# Mutating a minibinder against peptide-methionine (R)-S-oxide reductase

The target is a peptide-methionine (R)-S-oxide reductase from an unclassified Candidatus Saccharibacteria bacterium, a member of an enzyme family that repairs oxidized methionine. The binding site is made largely of loops, together with parts of strands and a short stretch of helix.

Target sequence: MNNNLSPRQKYILEDAGTELPGSGQLLHVDKTGVYHCAKCDTPLFLSSSKYDSSTPGLIGWPSFDQAIQDSVEFREDKSLGQLRTEVICKQCGGHLGHVFAANDSSTGQHFCINSAGLCFEGQDGERIDG

Starting minibinder, 93 residues: LKEKIEKYAEKLMKTDDPKEAIKYMKKLMKLIGKLEYDPELEKVKKDILDLLKKAMKVVQQKNYDEFTKEYLLGALEYFIHAIKNNDFEAFDN

All structures and outcomes here are computed predictions, with no experimental measurements behind them.

The binder lays its fourth helix across the site, from target Y11, L20 and P21 to target W61, L80, R84 and F100. Its second and third helices and a loop near its C-terminus add further contacts. Each variant is built on and compared with the parent sequence, meaning the best design so far. Mutations always refer to the binder.

## I22->A/F91->W

With I22->A/F91->W, predicted affinity decreases. In helix 2, I22 rests against target L58, which alanine hardly reaches. In the C-terminal loop, tryptophan keeps the contact that F91 makes with target L20 but finds no new partner. Binder M29 also loses target P21. Either mutation could be responsible, and neither is kept.

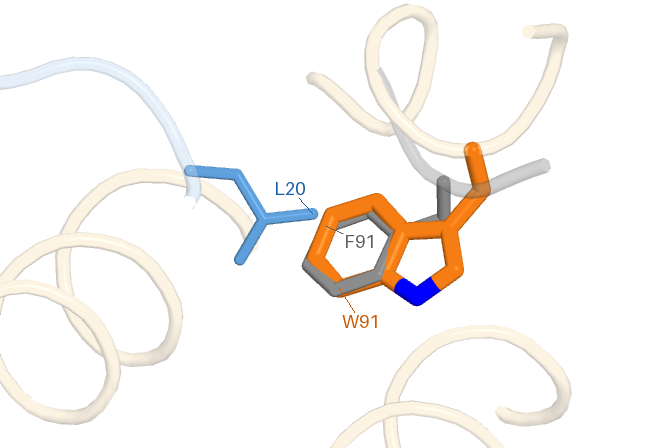
F91->W beside target L20, with the old side chain in gray, the new one in orange and target residues in blue. Each close-up shows one of several predicted models, with close polar atoms joined by dashes; some don't hold up in repeat predictions, and the text doesn't count them.

## E70->H

E70->H, in helix 4, is far superior by the score. The glutamate lies against target W61 and F100 and forms a salt bridge with target R84. Histidine keeps all three partners, now hydrogen bonding to R84. It adds packing with target L58 and H98 and a backbone hydrogen bond to target Q82. Nearby contacts rearrange, with binder Y71 gaining target W61 and binder I22 losing target L58.

A ring that can also hydrogen bond probably suits these aromatic surroundings better than a carboxylate, which is costly to shield from water. This variant becomes the parent sequence.

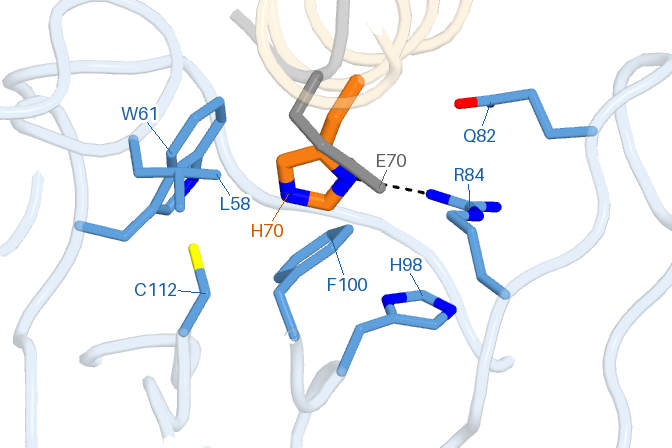
E70->H among target L58, W61, Q82, R84, H98, F100 and C112.

## Y71->A/F79->I

Predicted affinity falls with Y71->A/F79->I, which removes two aromatic rings from helix 4. Y71 touches target P21, G57 and W61, whereas alanine no longer reaches P21. F79 sits against target L20, which isoleucine only grazes. Thinner coverage of target L20 and P21 is a plausible cause, though the two mutations cannot be separated here. The parent sequence stands.

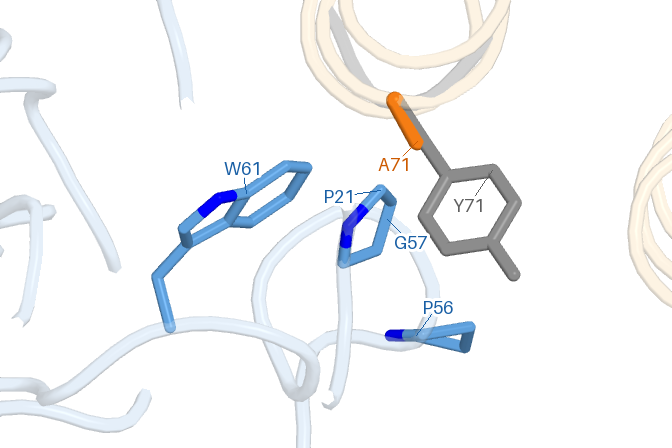
Y71->A with target P21, P56, G57 and W61.

## K69->S

K69->S is far inferior by the score and is discarded. In the parent sequence this helix 4 lysine only brushes target Q82, yet with serine the binder cannot be placed on the target with confidence. So faint a contact does not explain the loss. Lysine may contribute through its charge or by stabilizing the helix, which serine supports less well.

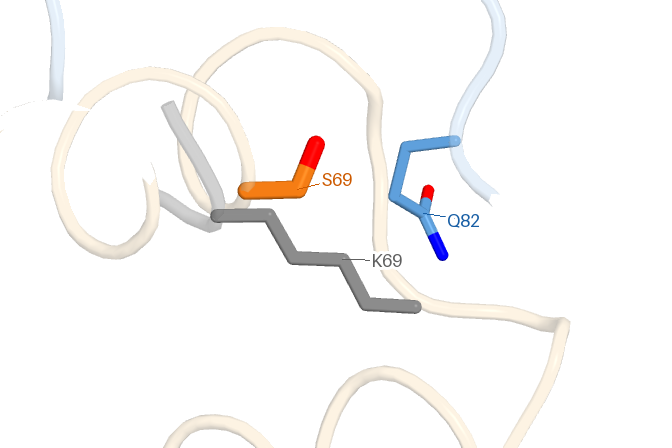
K69->S near target Q82.

## F67->M/G74->S

Predicted affinity increases with F67->M/G74->S, both in helix 4. F67 contacts target T55, L58 and F100, while the more flexible methionine keeps F100 and trades the others for target H110. G74 scarcely meets target T18, whereas serine fits against both T18 and target W61.

Elsewhere, binder I22 and Y71 gain target L58, and binder Q60 gains target G81. Binder H70 gives up L58 and its backbone hydrogen bond to target Q82. Serine may fill a small gap while methionine lets its neighbors settle, but the credit belongs to the pair. Both join H70 in the new parent sequence.

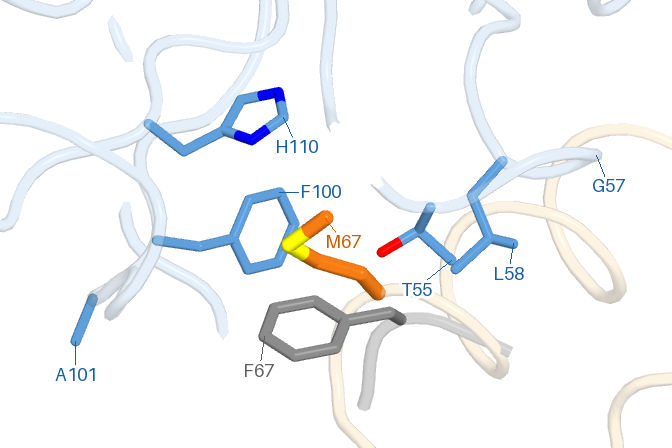
F67->M with target T55, G57, L58, F100, A101 and H110.

## A90->L

A90->L, in the C-terminal loop, is inferior by the score. Alanine touches only target L20, while leucine also reaches target R8, E19 and S23. The added contacts bring no predicted benefit, perhaps because they press a hydrophobic side chain against charged and polar groups that are better left in water. Alanine stays.

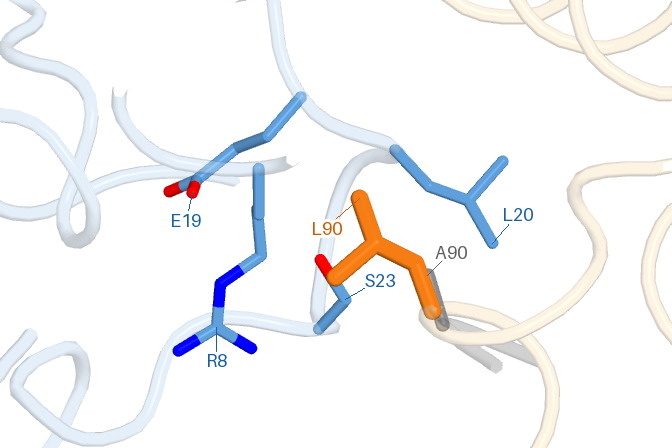
A90->L with target R8, E19, L20 and S23.

## K69->S/N86->D

With K69->S/N86->D, predicted affinity decreases sharply, and no reliable binding arrangement emerges. In the parent sequence, K69 is at the margin of target Q82, and loop residue N86 has no consistent partner on the target. K69->S alone already causes a large loss, so this shows only that aspartate at 86 does not rescue it. Both mutations are dropped.

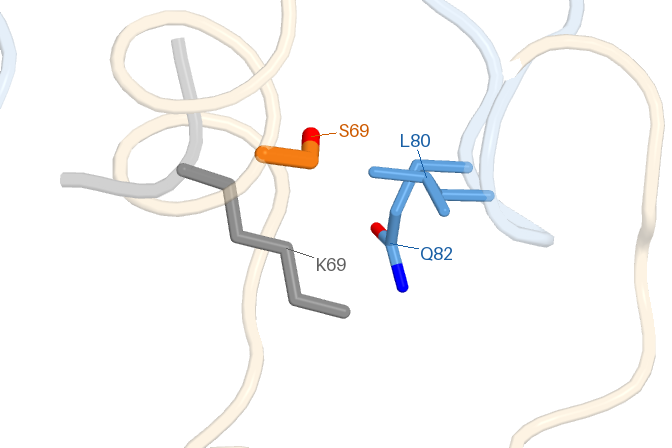
K69->S near target L80 and Q82.

## I22->S

I22->S leaves predicted affinity about unchanged. Isoleucine leans on target L58, while serine instead hydrogen bonds to the backbone of target G57. The polar contact may compensate for the lost packing, or this part of helix 2 may simply contribute little. With no clear gain, the parent sequence retains isoleucine.

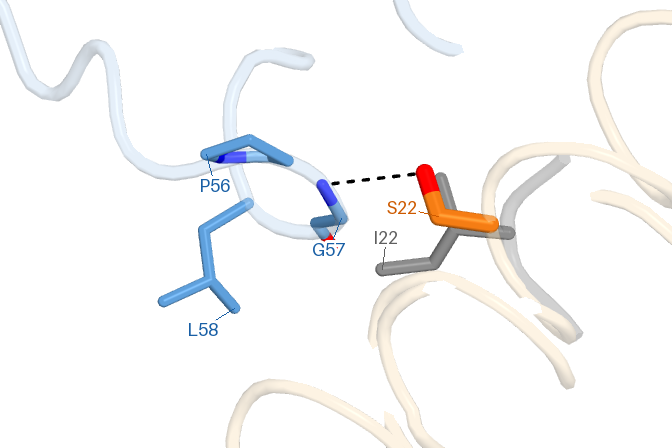
I22->S beside target P56, G57 and L58.

## Y71->F

By the score, Y71->F is roughly level with the parent sequence. Phenylalanine meets target P21, L58 and W61 just as tyrosine does. The ring therefore appears to do the work at this position, with little help from the hydroxyl. Tyrosine remains in place.

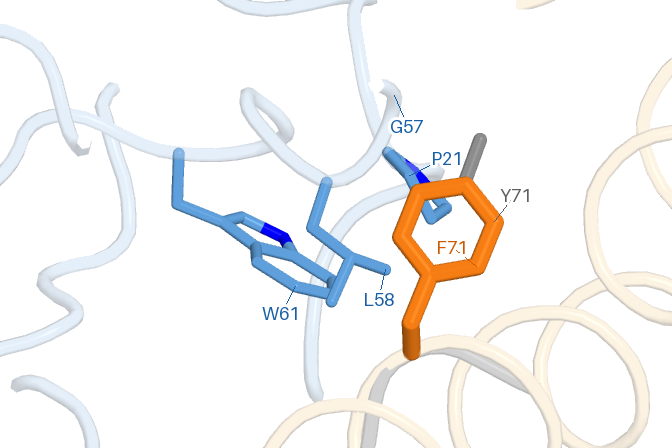
Y71->F with target P21, G57, L58 and W61.

## F91->E

F91->E brings a large decrease in predicted affinity. Phenylalanine lies against target L20, but glutamate makes only glancing contact with L20 and target R8, forming no salt bridge. Binder A90 also loses L20, and binder Y78 loses target E19, while binder M56 gains target L80. A charged side chain probably disrupts the hydrophobic cluster around L20. The mutation is rejected.

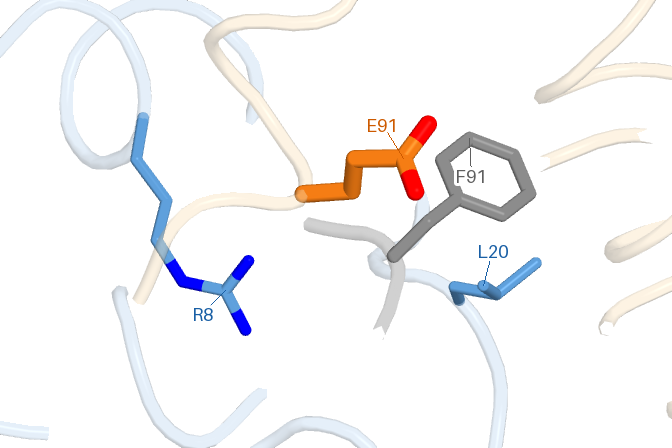
F91->E near target R8 and L20, with the old binder laid onto the new pose.

## M56->K/Q60->S

The helix 3 pair M56->K/Q60->S is inferior by the score. Position 56 only skims target L80, whether it holds methionine or lysine. Q60 hydrogen bonds to the backbone of L80 and lies against L80 and target G81, but the shorter serine loses that bond and nearly all the packing.

Contacts shift elsewhere too: binder M67 gains target T55 and L58, binder I22 and Y71 lose L58, and binder S74 loses target W61. The missing hydrogen bond is a likely contributor, although the lysine may also play a part. The parent sequence is unchanged.

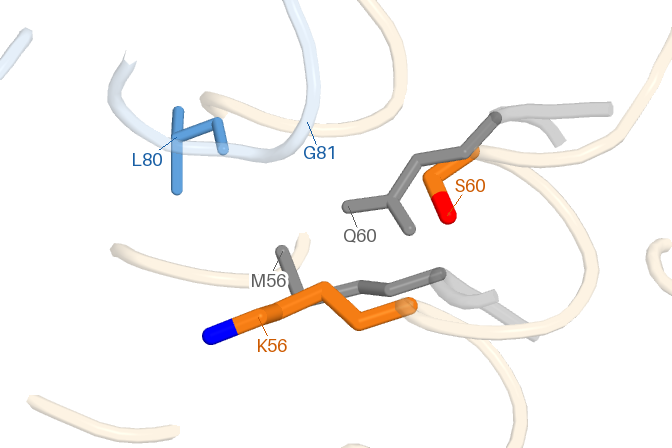
Q60->S and M56->K beside target L80 and G81.

## M29->L/A90->V

Predicted affinity drops with M29->L/A90->V. From helix 2, M29 spans target L20 and P21, while the shorter, branched leucine reaches only L20. Valine at 90 touches L20 as alanine does and adds no partner. The cost could come from the lost P21 contact, from extra bulk at 90, or from both. Neither mutation is carried forward.

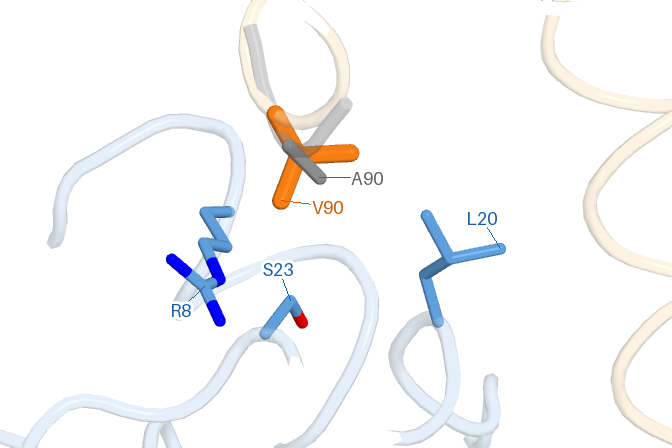
A90->V with target R8, L20 and S23.

## Y71->V

Y71->V proves inferior by the score and is set aside. Of the tyrosine's partners, target P21, L58 and W61, valine retains only W61. Phenylalanine preserves both the contacts and the predicted affinity, while the alanine-containing variant also loses P21 and fares poorly. Together these results suggest that position 71 needs the reach of an aromatic ring.

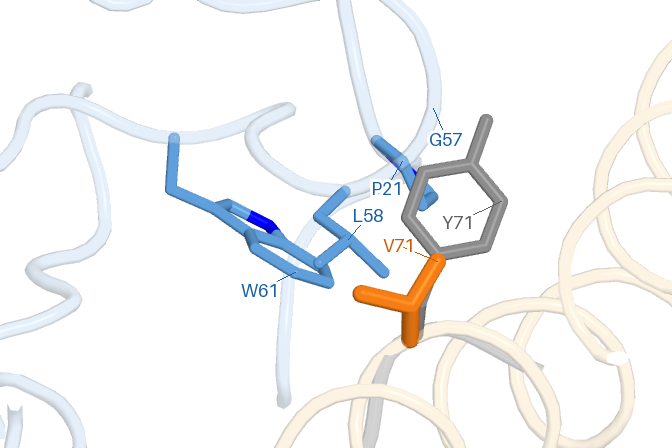
Y71->V with target P21, G57, L58 and W61.

## E66->P/K69->S

E66->P/K69->S is far inferior by the score. E66 rests on target F100, which proline hardly touches, and serine at 69 lacks even the lysine's faint contact with target Q82. The binder shifts on the target. Its I22 and M29 leave target L58, L20 and P21, while its L12 meets target L80 and its T15 forms backbone hydrogen bonds with L80 and target G81.

Proline can distort a helix, but K69->S is very costly by itself, so the proline's share is unknown. The parent sequence is retained.

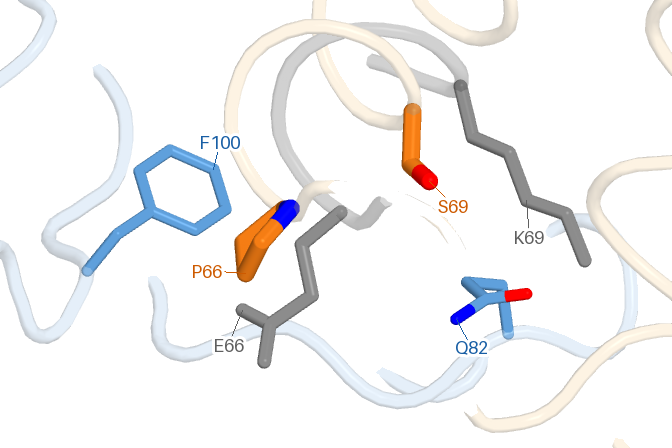
E66->P and K69->S near target Q82 and F100.

## Y78->E

Y78->E, in helix 4, decreases predicted affinity. Tyrosine lies across target Y11, E19 and L20. Glutamate forms a salt bridge with target R8, hydrogen bonds to Y11, and touches Y11, L20 and target T18. Meanwhile, binder A90 loses L20 and binder H70 gains target C112. The new polar bonds apparently do not repay the loss of a broad ring beside L20, so tyrosine stays.

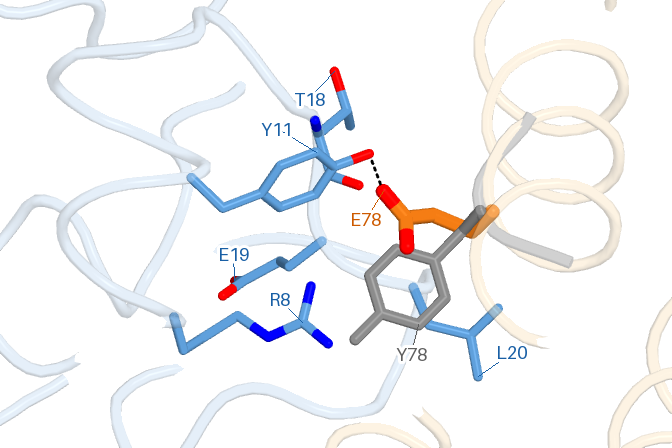
Y78->E with target R8, Y11, T18, E19 and L20.

## Q60->F

Q60->F is inferior by the score and is not adopted. Phenylalanine lies against target G81 and Q82, but it loses the glutamine's packing on target L80 and cannot hydrogen bond to that residue's backbone. The serine-containing variant loses the same bond, which supports the inference that this loop favors a long polar side chain.

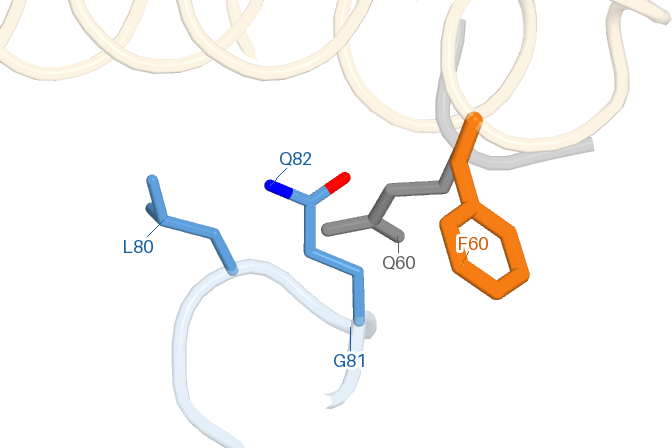
Q60->F beside target L80, G81 and Q82.

## The resulting design

The best design overall carries F67->M/E70->H/G74->S. It is far superior to the starting design by the score, and its interface is predicted with confidence.

Final sequence: LKEKIEKYAEKLMKTDDPKEAIKYMKKLMKLIGKLEYDPELEKVKKDILDLLKKAMKVVQQKNYDEMTKHYLLSALEYFIHAIKNNDFEAFDN

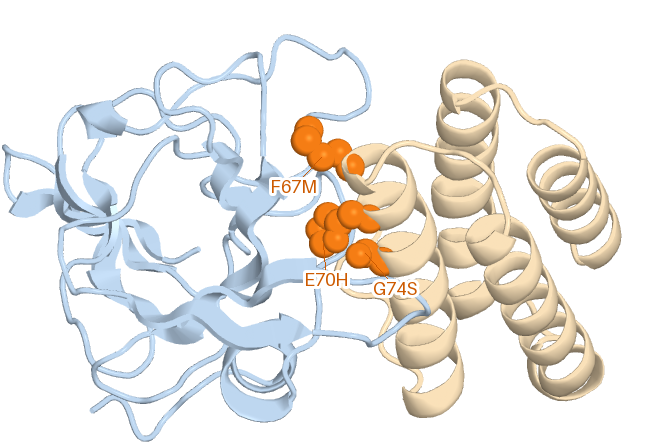
The whole final complex, with the target in pale blue, the binder in pale orange and the side chains that differ from the start as orange spheres.

## What the predictions favor at this site

Helix 4 carries most of the interface. The clearest preference is for histidine at binder position 70, where it fits among target W61, H98 and F100 and hydrogen bonds to target R84. Around it, the predictions favor methionine at 67 together with serine at 74, and an aromatic ring at 71, either tyrosine or phenylalanine, spanning target P21, L58 and W61.

Target L20 and P21 appear to want hydrophobic cover. The best design supplies it through binder M29, Y78, F79 and F91, with a small alanine at 90. At the target's L80 loop, glutamine at binder position 60 is favored, probably for its hydrogen bond to the backbone. Lysine at 69 is worth keeping despite its slight contact, while position 22 accepts either isoleucine or serine.

The predictions argue against serine at 69, glutamate at 78 or 91, small side chains at 71, extra bulk at 90, and replacements at 60 that give up the hydrogen bond. At this site, an added contact or salt bridge is not enough by itself to raise predicted affinity.